# Mutations at a Nanobody–Glutaredoxin Interface

The target was glutaredoxin: MSDVQEFIRETVTQHPVVLFMKGTAQFPQCGFSGKAIQILKSCGVKKLVTVNVLEDDEVRQGIKEFSSWPTIPQLYVAGEFIGGSDIMNEMNESGELKTLLEQSGATA

The starting nanobody, numbered sequentially along its chain, was: EVQLVESGGGLVQTGDSLRLSCAASGSTFNIFFMAWFRQAPGKQRELVARVFRGGLALYADFAKVRFTISRDTAKQTVYLQMSSLRPEDTAVYYCAVLAGPGRYWGQGTQVTVSS

In silico complex, binder last:
């Protein structure tokens, strides 16, 4: 496992909710990343870790290889890759996402 | 391409159990989740349950108590165990997967619950 793959694994396992995104939670730099942040805030997440892939090309490429998912953003909850913006929206509409985030302790 | 074949539907009575199965074949290397949806007459298709490749299972609110989703990774098969069935569970049940760039659907299996 490469050094960047180890960094990603440690990050997603050590925090209940991690979003790999373009930009920051305060200043998203992509509409899909901004939508992901809005969805998470609407679910009451208080312990969100974000990783800005625009700051590190090795992380940007590494996260796509880590998940086998080709796009940004990428949401991880309790170490599980959940999906990107479209899947997050679907899970938000069904109630799945709020349930998952509450179970992970990210909303406390 | 992923092909999905559902089975296990049928006509049952209120209170019965059924187990639905869905076998995936084709290009199945990058299945991110497998899921069950259902569509009752005159209603929109709705999520029942979803299981991610790491084993995490999530349910729509109506399914949390009476339904269980599970996956046999070796067989590339997802199951829906339905218990205490009621007439309002009558619907066509669809298997879905997210694999690589696309979402794929089966043709559906009818579940009819008589009173």
């Amino acid at each position: 496992m490469s050094d960047v793959q180890e960094f990603i694994r440690e990050t997603v396992t050590q925090h209940p909710v991690v979003l790999f995104m373009k930009g920051t939670a305060q200043f998203p730099q992509c509409g899909f990343s901004g939508k992901a942040i809005q969805i998470l805030k609407s679910c009451g997440v208080k312990k969100l870790v974000t990783v800005n892939v625009l700051e590190d090309d090795e992380v940007r490429q590494g996260i796509k290889e880590f998940s086998s998912w080709p796009t940004i953003p990428q949401l991880y909850v309790a170490g599980e890759f959940i999906g990107g913006s479209d899947i997050m929206n679907e899970m938000n509409e069904s109630g799945e996402l709020k349930t998952l985030l509450e179970q992970s302790g990210a909303t406390a | 391409e992923v092909q999905l074949v559902e089975s296990g539907g049928g006509l049952v009575q209120t209170g019965d159990s059924l187990r639905l199965s869905c076998a995936a074949s084709g290009s199945t290397f990058n299945i991110f989740f497998m899921a069950w949806f259902r569509q009752a007459p005159g209603k929109q298709r709705e999520l029942v349950a979803r299981v991610f490749r790491g084993g995490l299972a999530l349910y729509a609110d109506f399914a949390k108590v009476r339904f269980t989703i599970s996956r046999d990774t070796a067989k590339q098969t997802v199951y829906l165990q339905m218990s205490s069935l009621r007439p309002e569970d009558t619907a066509v049940y669809y298997c879905a997967v997210l694999a690589g760039p696309g979402r794929y659907w089966g043709q559906g299996t009818q579940v009819t619950v008589s009173s």

All structures and binding effects described here were computed, and none was measured.

## 1. R50I

The CDR2 mutation R50I was predicted to be very harmful relative to its parent, the starting design. Binder R50 had formed salt bridges with the target's helical residues E90 and E96. Isoleucine is short and uncharged, so it probably left these carboxylates without a partner. The variant could not be placed reliably on the target and was discarded.

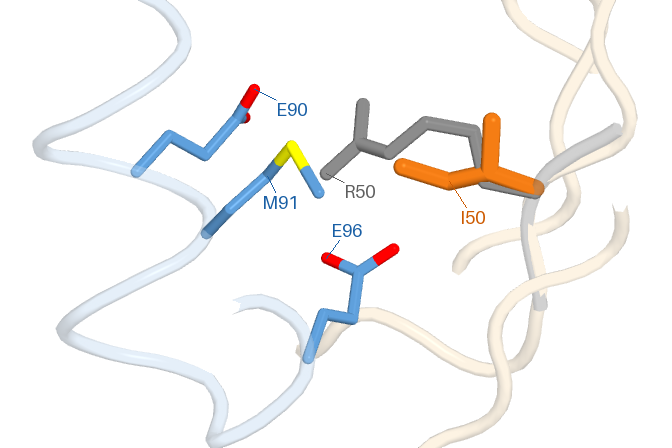
R50I overlaid on the parent's pose, with the old side chain in gray, the new one in orange and target E90, M91 and E96 in blue. Dashes in these pictures mark polar contacts in a single prediction; the discussion ignores those that don't recur across predictions.

## 2. R50Y

R50Y was computed to be strongly unfavorable, again with no dependable binding geometry. Tyrosine offers more reach than isoleucine and can donate a hydrogen bond, but it carries no positive charge. Size and polarity were apparently no substitute for arginine's ion pairing with target E90 and E96. The parent was retained.

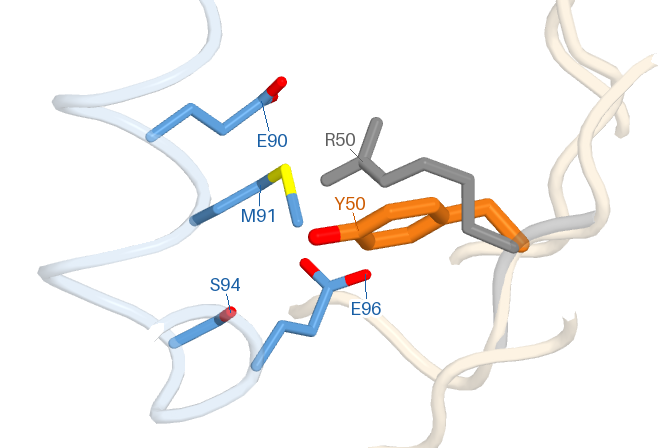
R50Y overlaid on the parent's pose beside target E90, M91, S94 and E96.

## 3. L56Y

With L56Y in CDR2, the variant underperformed the parent in silico. The binder's leucine had rested against target E80 and L100. Tyrosine kept those neighbors and added a hydrogen bond to target Q103, so the contacts alone did not explain the decline. A rigid ring may have fitted less comfortably than an aliphatic side chain. L56 stayed.

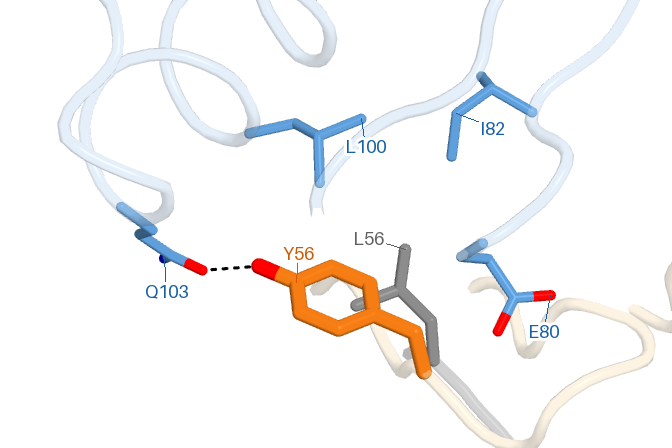
L56Y with target E80, I82, L100 and Q103.

## 4. L58Y and L98K

Combining L58Y in CDR2 with L98K in CDR3 was predicted to be deleterious. Binder L58 had lain against target E96 and L100, whereas tyrosine met E96 and T99. Binder L98 had touched target W69 and I87, but lysine kept only W69.

Each mutation thus gave up an aliphatic partner, which may have outweighed new contacts from binder R50 to target E96 and from the binder's G55 backbone to target E80. Their effects could not be separated, and neither was kept.

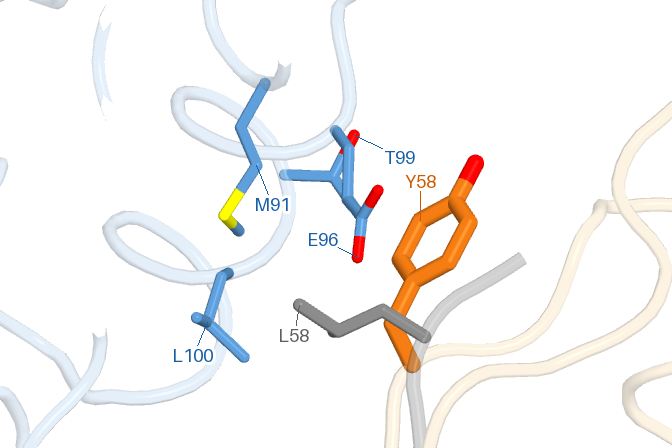
L58Y with target M91, E96, T99 and L100.

## 5. F32K

F32K, in CDR1, was predicted to be beneficial. The phenylalanine had sat against target S68, W69 and F81. Lysine kept the F81 contact and hydrogen-bonded to the backbone of target S67, a bond that binder R53 simultaneously lost. Its methylene chain can lie along a ring while its amine reaches a carbonyl, which may have suited this mixed surface.

Elsewhere, binder L47 and R50 settled against target S94 and E96, respectively, while binder L56 left target E80. The gain may therefore have reflected a wider adjustment. This variant became the parent.

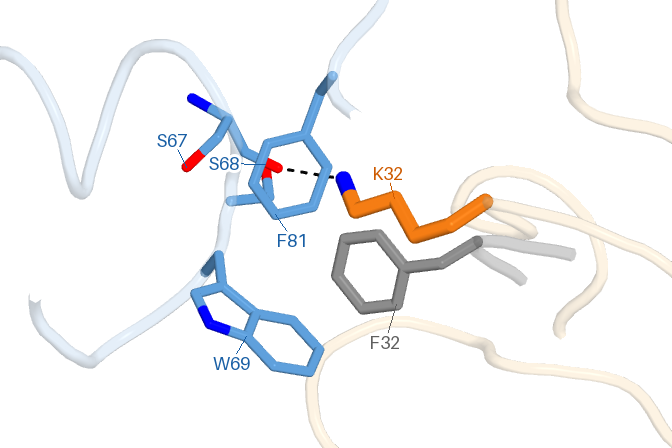
F32K with target S67, S68, W69 and F81.

## 6. K32V and L58T

The variant carrying K32V and L58T outperformed the new parent in silico. Valine gave up lysine's bond to target S67 but touched both W69 and F81. Threonine preserved leucine's contacts with target E96 and L100, added M91 and hydrogen-bonded to E96. Its methyl and hydroxyl groups plausibly suited a site where nonpolar side chains adjoin a carboxylate.

Binder R53 also recovered its bond to target S67, binder L56 returned to target E80, and framework K64 reached target T99. Neither mutation could be credited alone, and both were carried forward.

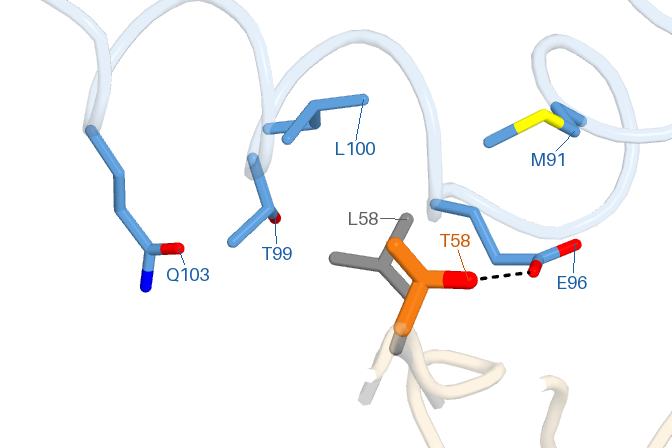
L58T with target M91, E96, T99, L100 and Q103.

## 7. F52Y and R103E

F52Y in CDR2, together with R103E in CDR3, was computed to be unfavorable. Binder F52 had nestled against target E80, I82 and M91. Tyrosine exchanged M91 for F81 and hydrogen-bonded to the I82 backbone.

The charge reversal at binder position 103 removed a salt bridge to target E90, as expected when an acid replaces a base, and left no lasting contact. Binder R53 also lost its bond to target S67. Either mutation could have been responsible, and the parent stood.

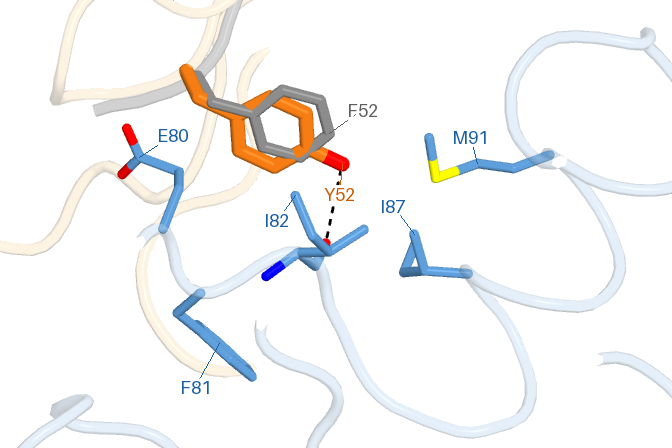
F52Y with target E80, F81, I82, I87 and M91.

## 8. V32H and G100S

V32H and the CDR3 mutation G100S were together predicted to be neutral. Like valine, histidine lay against target W69 and F81, and it added a hydrogen bond to the I82 backbone, while binder R53 lost its bond to target S67. Binder G100 had only grazed target S68 and W69, and serine made no persistent contact. The gains and losses may have offset each other. The parent was unchanged.

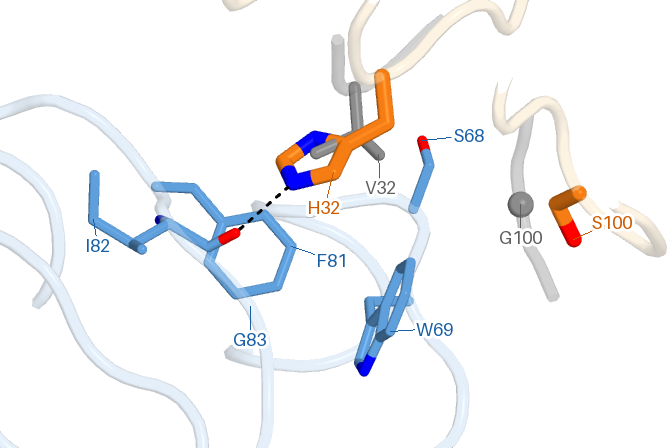
V32H and G100S with target S68, W69, F81, I82 and G83.

## 9. F33W and F52V

Pairing F33W in CDR1 with F52V was predicted to be severely deleterious. Binder F33 had rested on target I87, but tryptophan instead hydrogen-bonded to the backbone of target I82. Valine kept only I82 from binder F52's former partners, losing E80 and M91.

The whole nanobody shifted. Its R50 gained contact with target M91 but lost the E90 salt bridge, and its L47 and R53 parted from target S94 and S67. Enlarging one ring while removing the other probably spoiled the fit to the nonpolar surface. Both phenylalanines were retained.

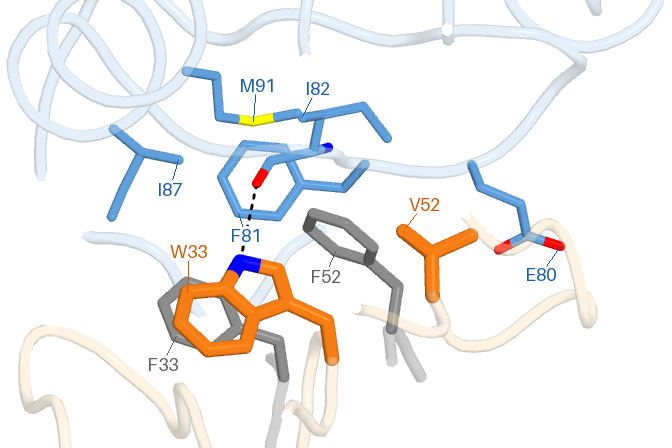
F33W and F52V with target E80, F81, I82, I87 and M91.

## 10. L56N and T58R

The combination of L56N and T58R fell far behind the parent in silico and had no credible placement on the target. In the parent, both binder positions touched target L100, and T58 also met M91 and hydrogen-bonded to E96. Asparagine offers little nonpolar surface, and arginine may have been too large for threonine's site, despite the nearby acid. The pair was dropped with the cause unresolved.

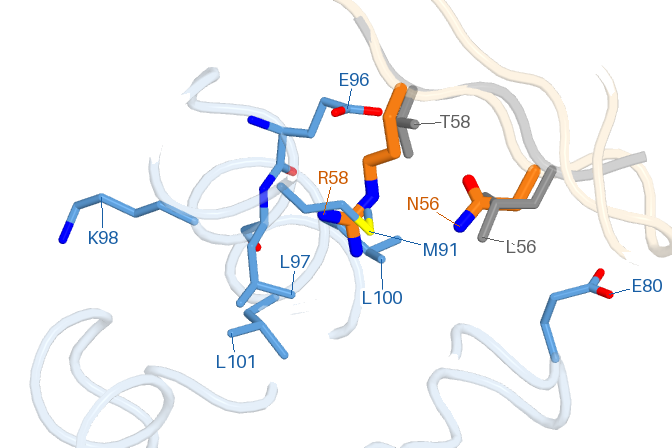
L56N and T58R overlaid on the parent's pose near target E80, M91, E96 and L100.

## 11. R50L and R103W

R50L with R103W was computed to be highly unfavorable, and the geometry of the complex was uncertain. Both binder arginines had paired with target E90, and R50 also with E96. Neither replacement could balance those charges. Since the earlier single mutations of R50 had been so costly, R103W's share could not be judged. The parent was kept.

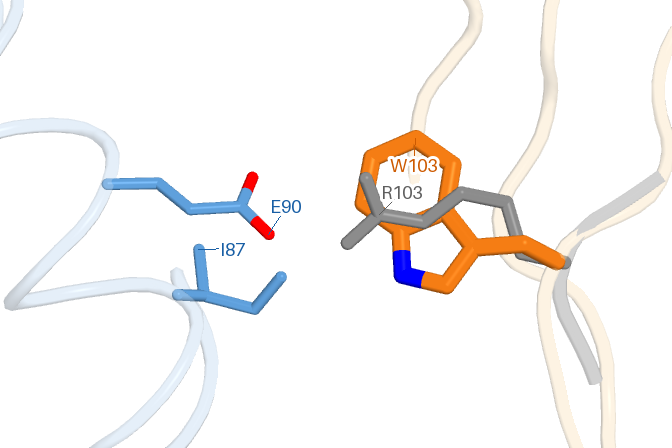
R103W overlaid on the parent's pose beside target I87 and E90.

## 12. F52Y and R103K

F52Y, this time with R103K, was predicted to be harmful. Lysine preserved the salt bridge to target E90. Tyrosine touched target E80 and I82 and again bonded to the I82 backbone, but the M91 contact was lost, as was binder R53's bond to target S67.

A decline with the charge conserved cast suspicion on F52Y, whose hydroxyl may have drawn the ring away from the methionine. It was never tested alone, however, and lysine may not have fully matched arginine. Neither mutation was adopted.

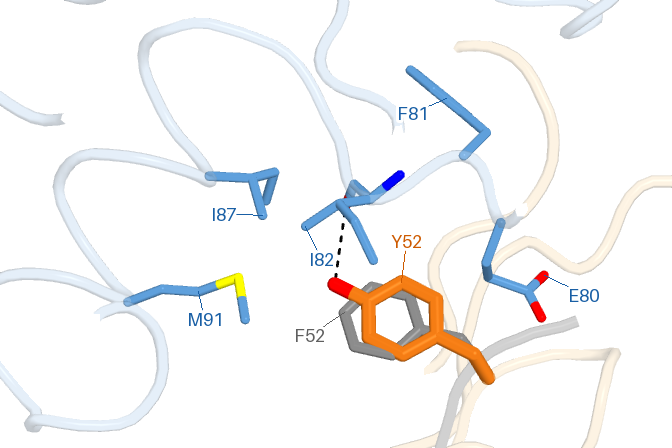
F52Y with target E80, F81, I82, I87 and M91.

## 13. A99N

On its own, A99N in CDR3 was predicted to be harmless but no improvement. Neither alanine nor asparagine engaged the target consistently, which probably explained the tolerance. Binder N30 gained a hydrogen bond to the backbone of target S68 without evident benefit. The parent remained as it was.

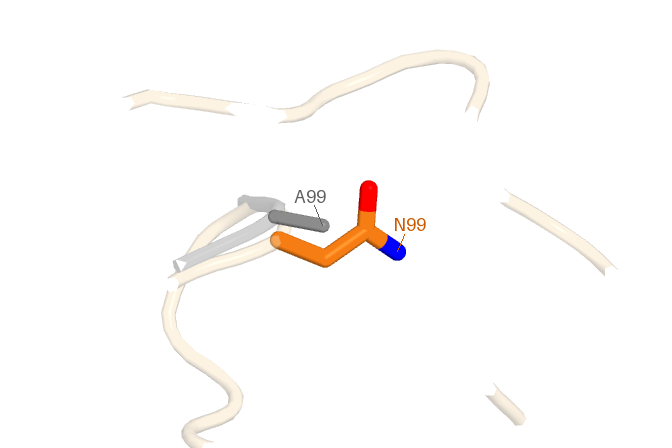
A99N, with no target residue near enough to be drawn.

## 14. V32F and Y59S

The variant with V32F and the CDR2 mutation Y59S performed on a par with the parent in silico. Phenylalanine kept valine's contacts with target W69 and F81 and added S68. Binder Y59 had merely brushed target S94, G95 and E96, and serine brushed only E96.

Although replacing F32 had been computed to be favorable earlier, its return carried no clear cost in this combination. Position 32 thus appeared permissive and dependent on context. The parent was retained.

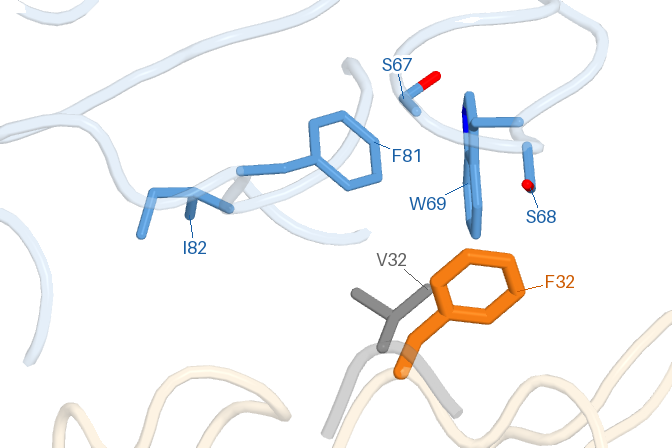
V32F with target S67, S68, W69, F81 and I82.

## 15. R50W and L98F

Introducing R50W and L98F was predicted to be very harmful, leaving no trustworthy model of the complex. Tryptophan could not reproduce binder R50's salt bridges to target E90 and E96. Phenylalanine was chemically reasonable beside target W69 and I87, the partners of binder L98, but any effect was probably masked by the loss of arginine. Both mutations were discarded.

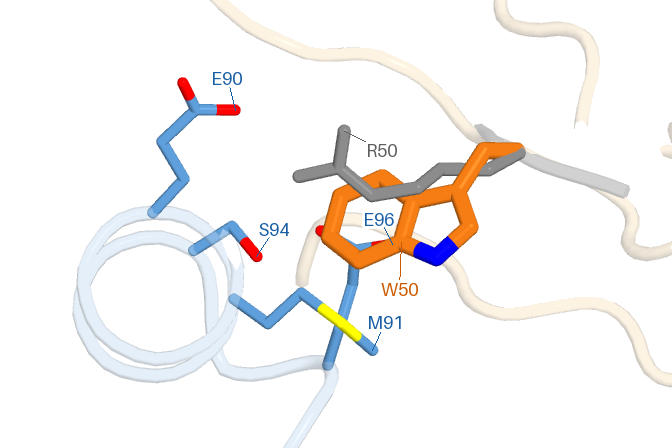
R50W overlaid on the parent's pose beside target E90, M91, S94 and E96.

## 16. N30S and L56Q

Together, N30S in CDR1 and L56Q were computed to be strongly unfavorable. Binder position 30 only skimmed target S68, before and after. Glutamine at binder position 56 kept leucine's contact with target L100 but lost E80.

L56Q was the likelier cause, since it put a polar amide against a nonpolar neighbor, though this modest change in contacts did not fully explain so large a decline. The parent stood.

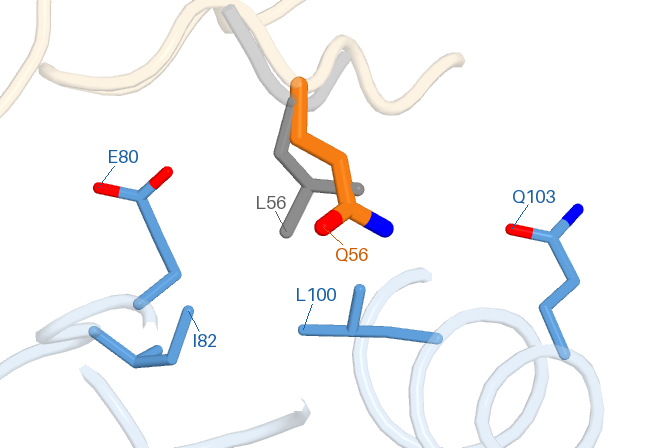
L56Q with target E80, I82, L100 and Q103.

## 17. R53E and G54N

The adjacent CDR2 mutations R53E and G54N underperformed in silico. Binder R53 had bonded to the backbone of target S67. Glutamate lost that bond and, although its own backbone bonded to target E80, brought a like charge close to that acid. Asparagine leaned against target E80 but lacked glycine's backbone bond to it.

Binder L56 also lost target E80, while framework F37 gained E90. Repulsion was a plausible but unisolated cause, and neither mutation was kept.

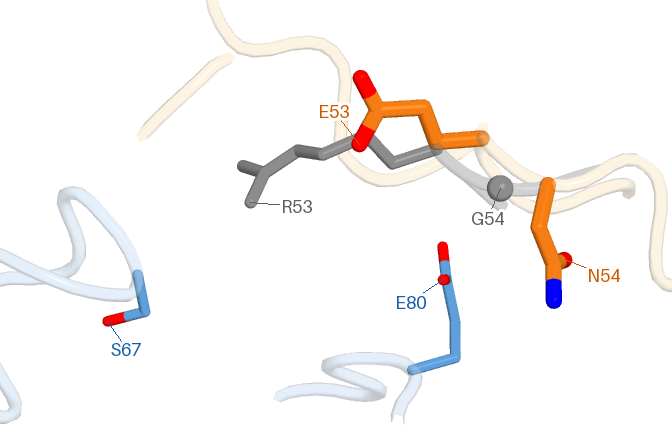
R53E and G54N with target S67 and E80.

## 18. G54K and A99N

G54K combined with A99N was predicted to be helpful. Lysine preserved glycine's backbone hydrogen bond to target E80, lay against that residue and added a bond to the backbone of target G79. Binder L56 also gained a backbone bond to target E80.

As before, binder N99 made no sustained contact, and binder N30 bonded to the backbone of target S68. Because A99N alone had been computed to be neutral in the same parent, G54K probably supplied the gain. A long, positive side chain plausibly suited this acidic strand, although no salt bridge appeared. Both mutations were kept.

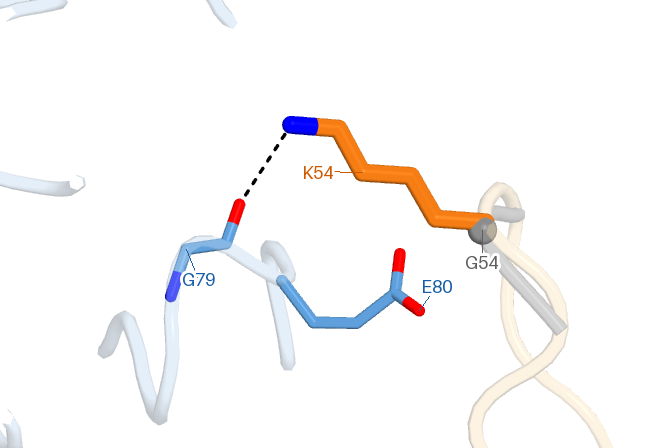
G54K with target G79 and E80.

## What the predictions favored

The best design carried F32V, G54K, L58T and A99N. It far outperformed the starting nanobody in silico, and its interface was modelled with confidence.

Its sequence was: EVQLVESGGGLVQTGDSLRLSCAASGSTFNIVFMAWFRQAPGKQRELVARVFRKGLATYADFAKVRFTISRDTAKQTVYLQMSSLRPEDTAVYYCAVLNGPGRYWGQGTQVTVSS

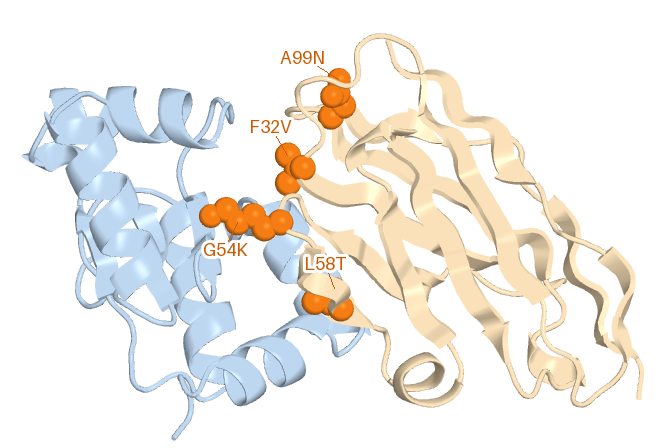
The final complex, with the target in pale blue, the binder in pale orange and side chains that differ from the start as orange spheres.

Above all, the predictions favored arginine at binder position 50, facing target E90 and E96. Every variant lacking it fared far worse. Binder R103 also paired with target E90, though its contribution was never isolated.

Beside these charges, the preferred designs covered target I82, I87, M91 and L100 with binder F52, F33, L98 and L56. The small, hydroxyl-bearing T58 suited the boundary between nonpolar surface and target E96. Along the target's S67 and G79–E80 backbone, the predictions favored the long, basic donors R53 and K54. Binder position 32 accepted varied side chains against target F81, and peripheral positions 59, 99 and 100 appeared tolerant.

The changes to avoid, on these predictions, were neutralizing binder R50 and replacing L56 with tyrosine. Evidence from paired mutations also argued against acids facing target E80 or E90, amides at binder position 56, bulky residues at 58, and altering the phenylalanines at 33 and 52. An added hydrogen bond was no assurance of better predicted binding, especially when it came at the expense of nonpolar contact.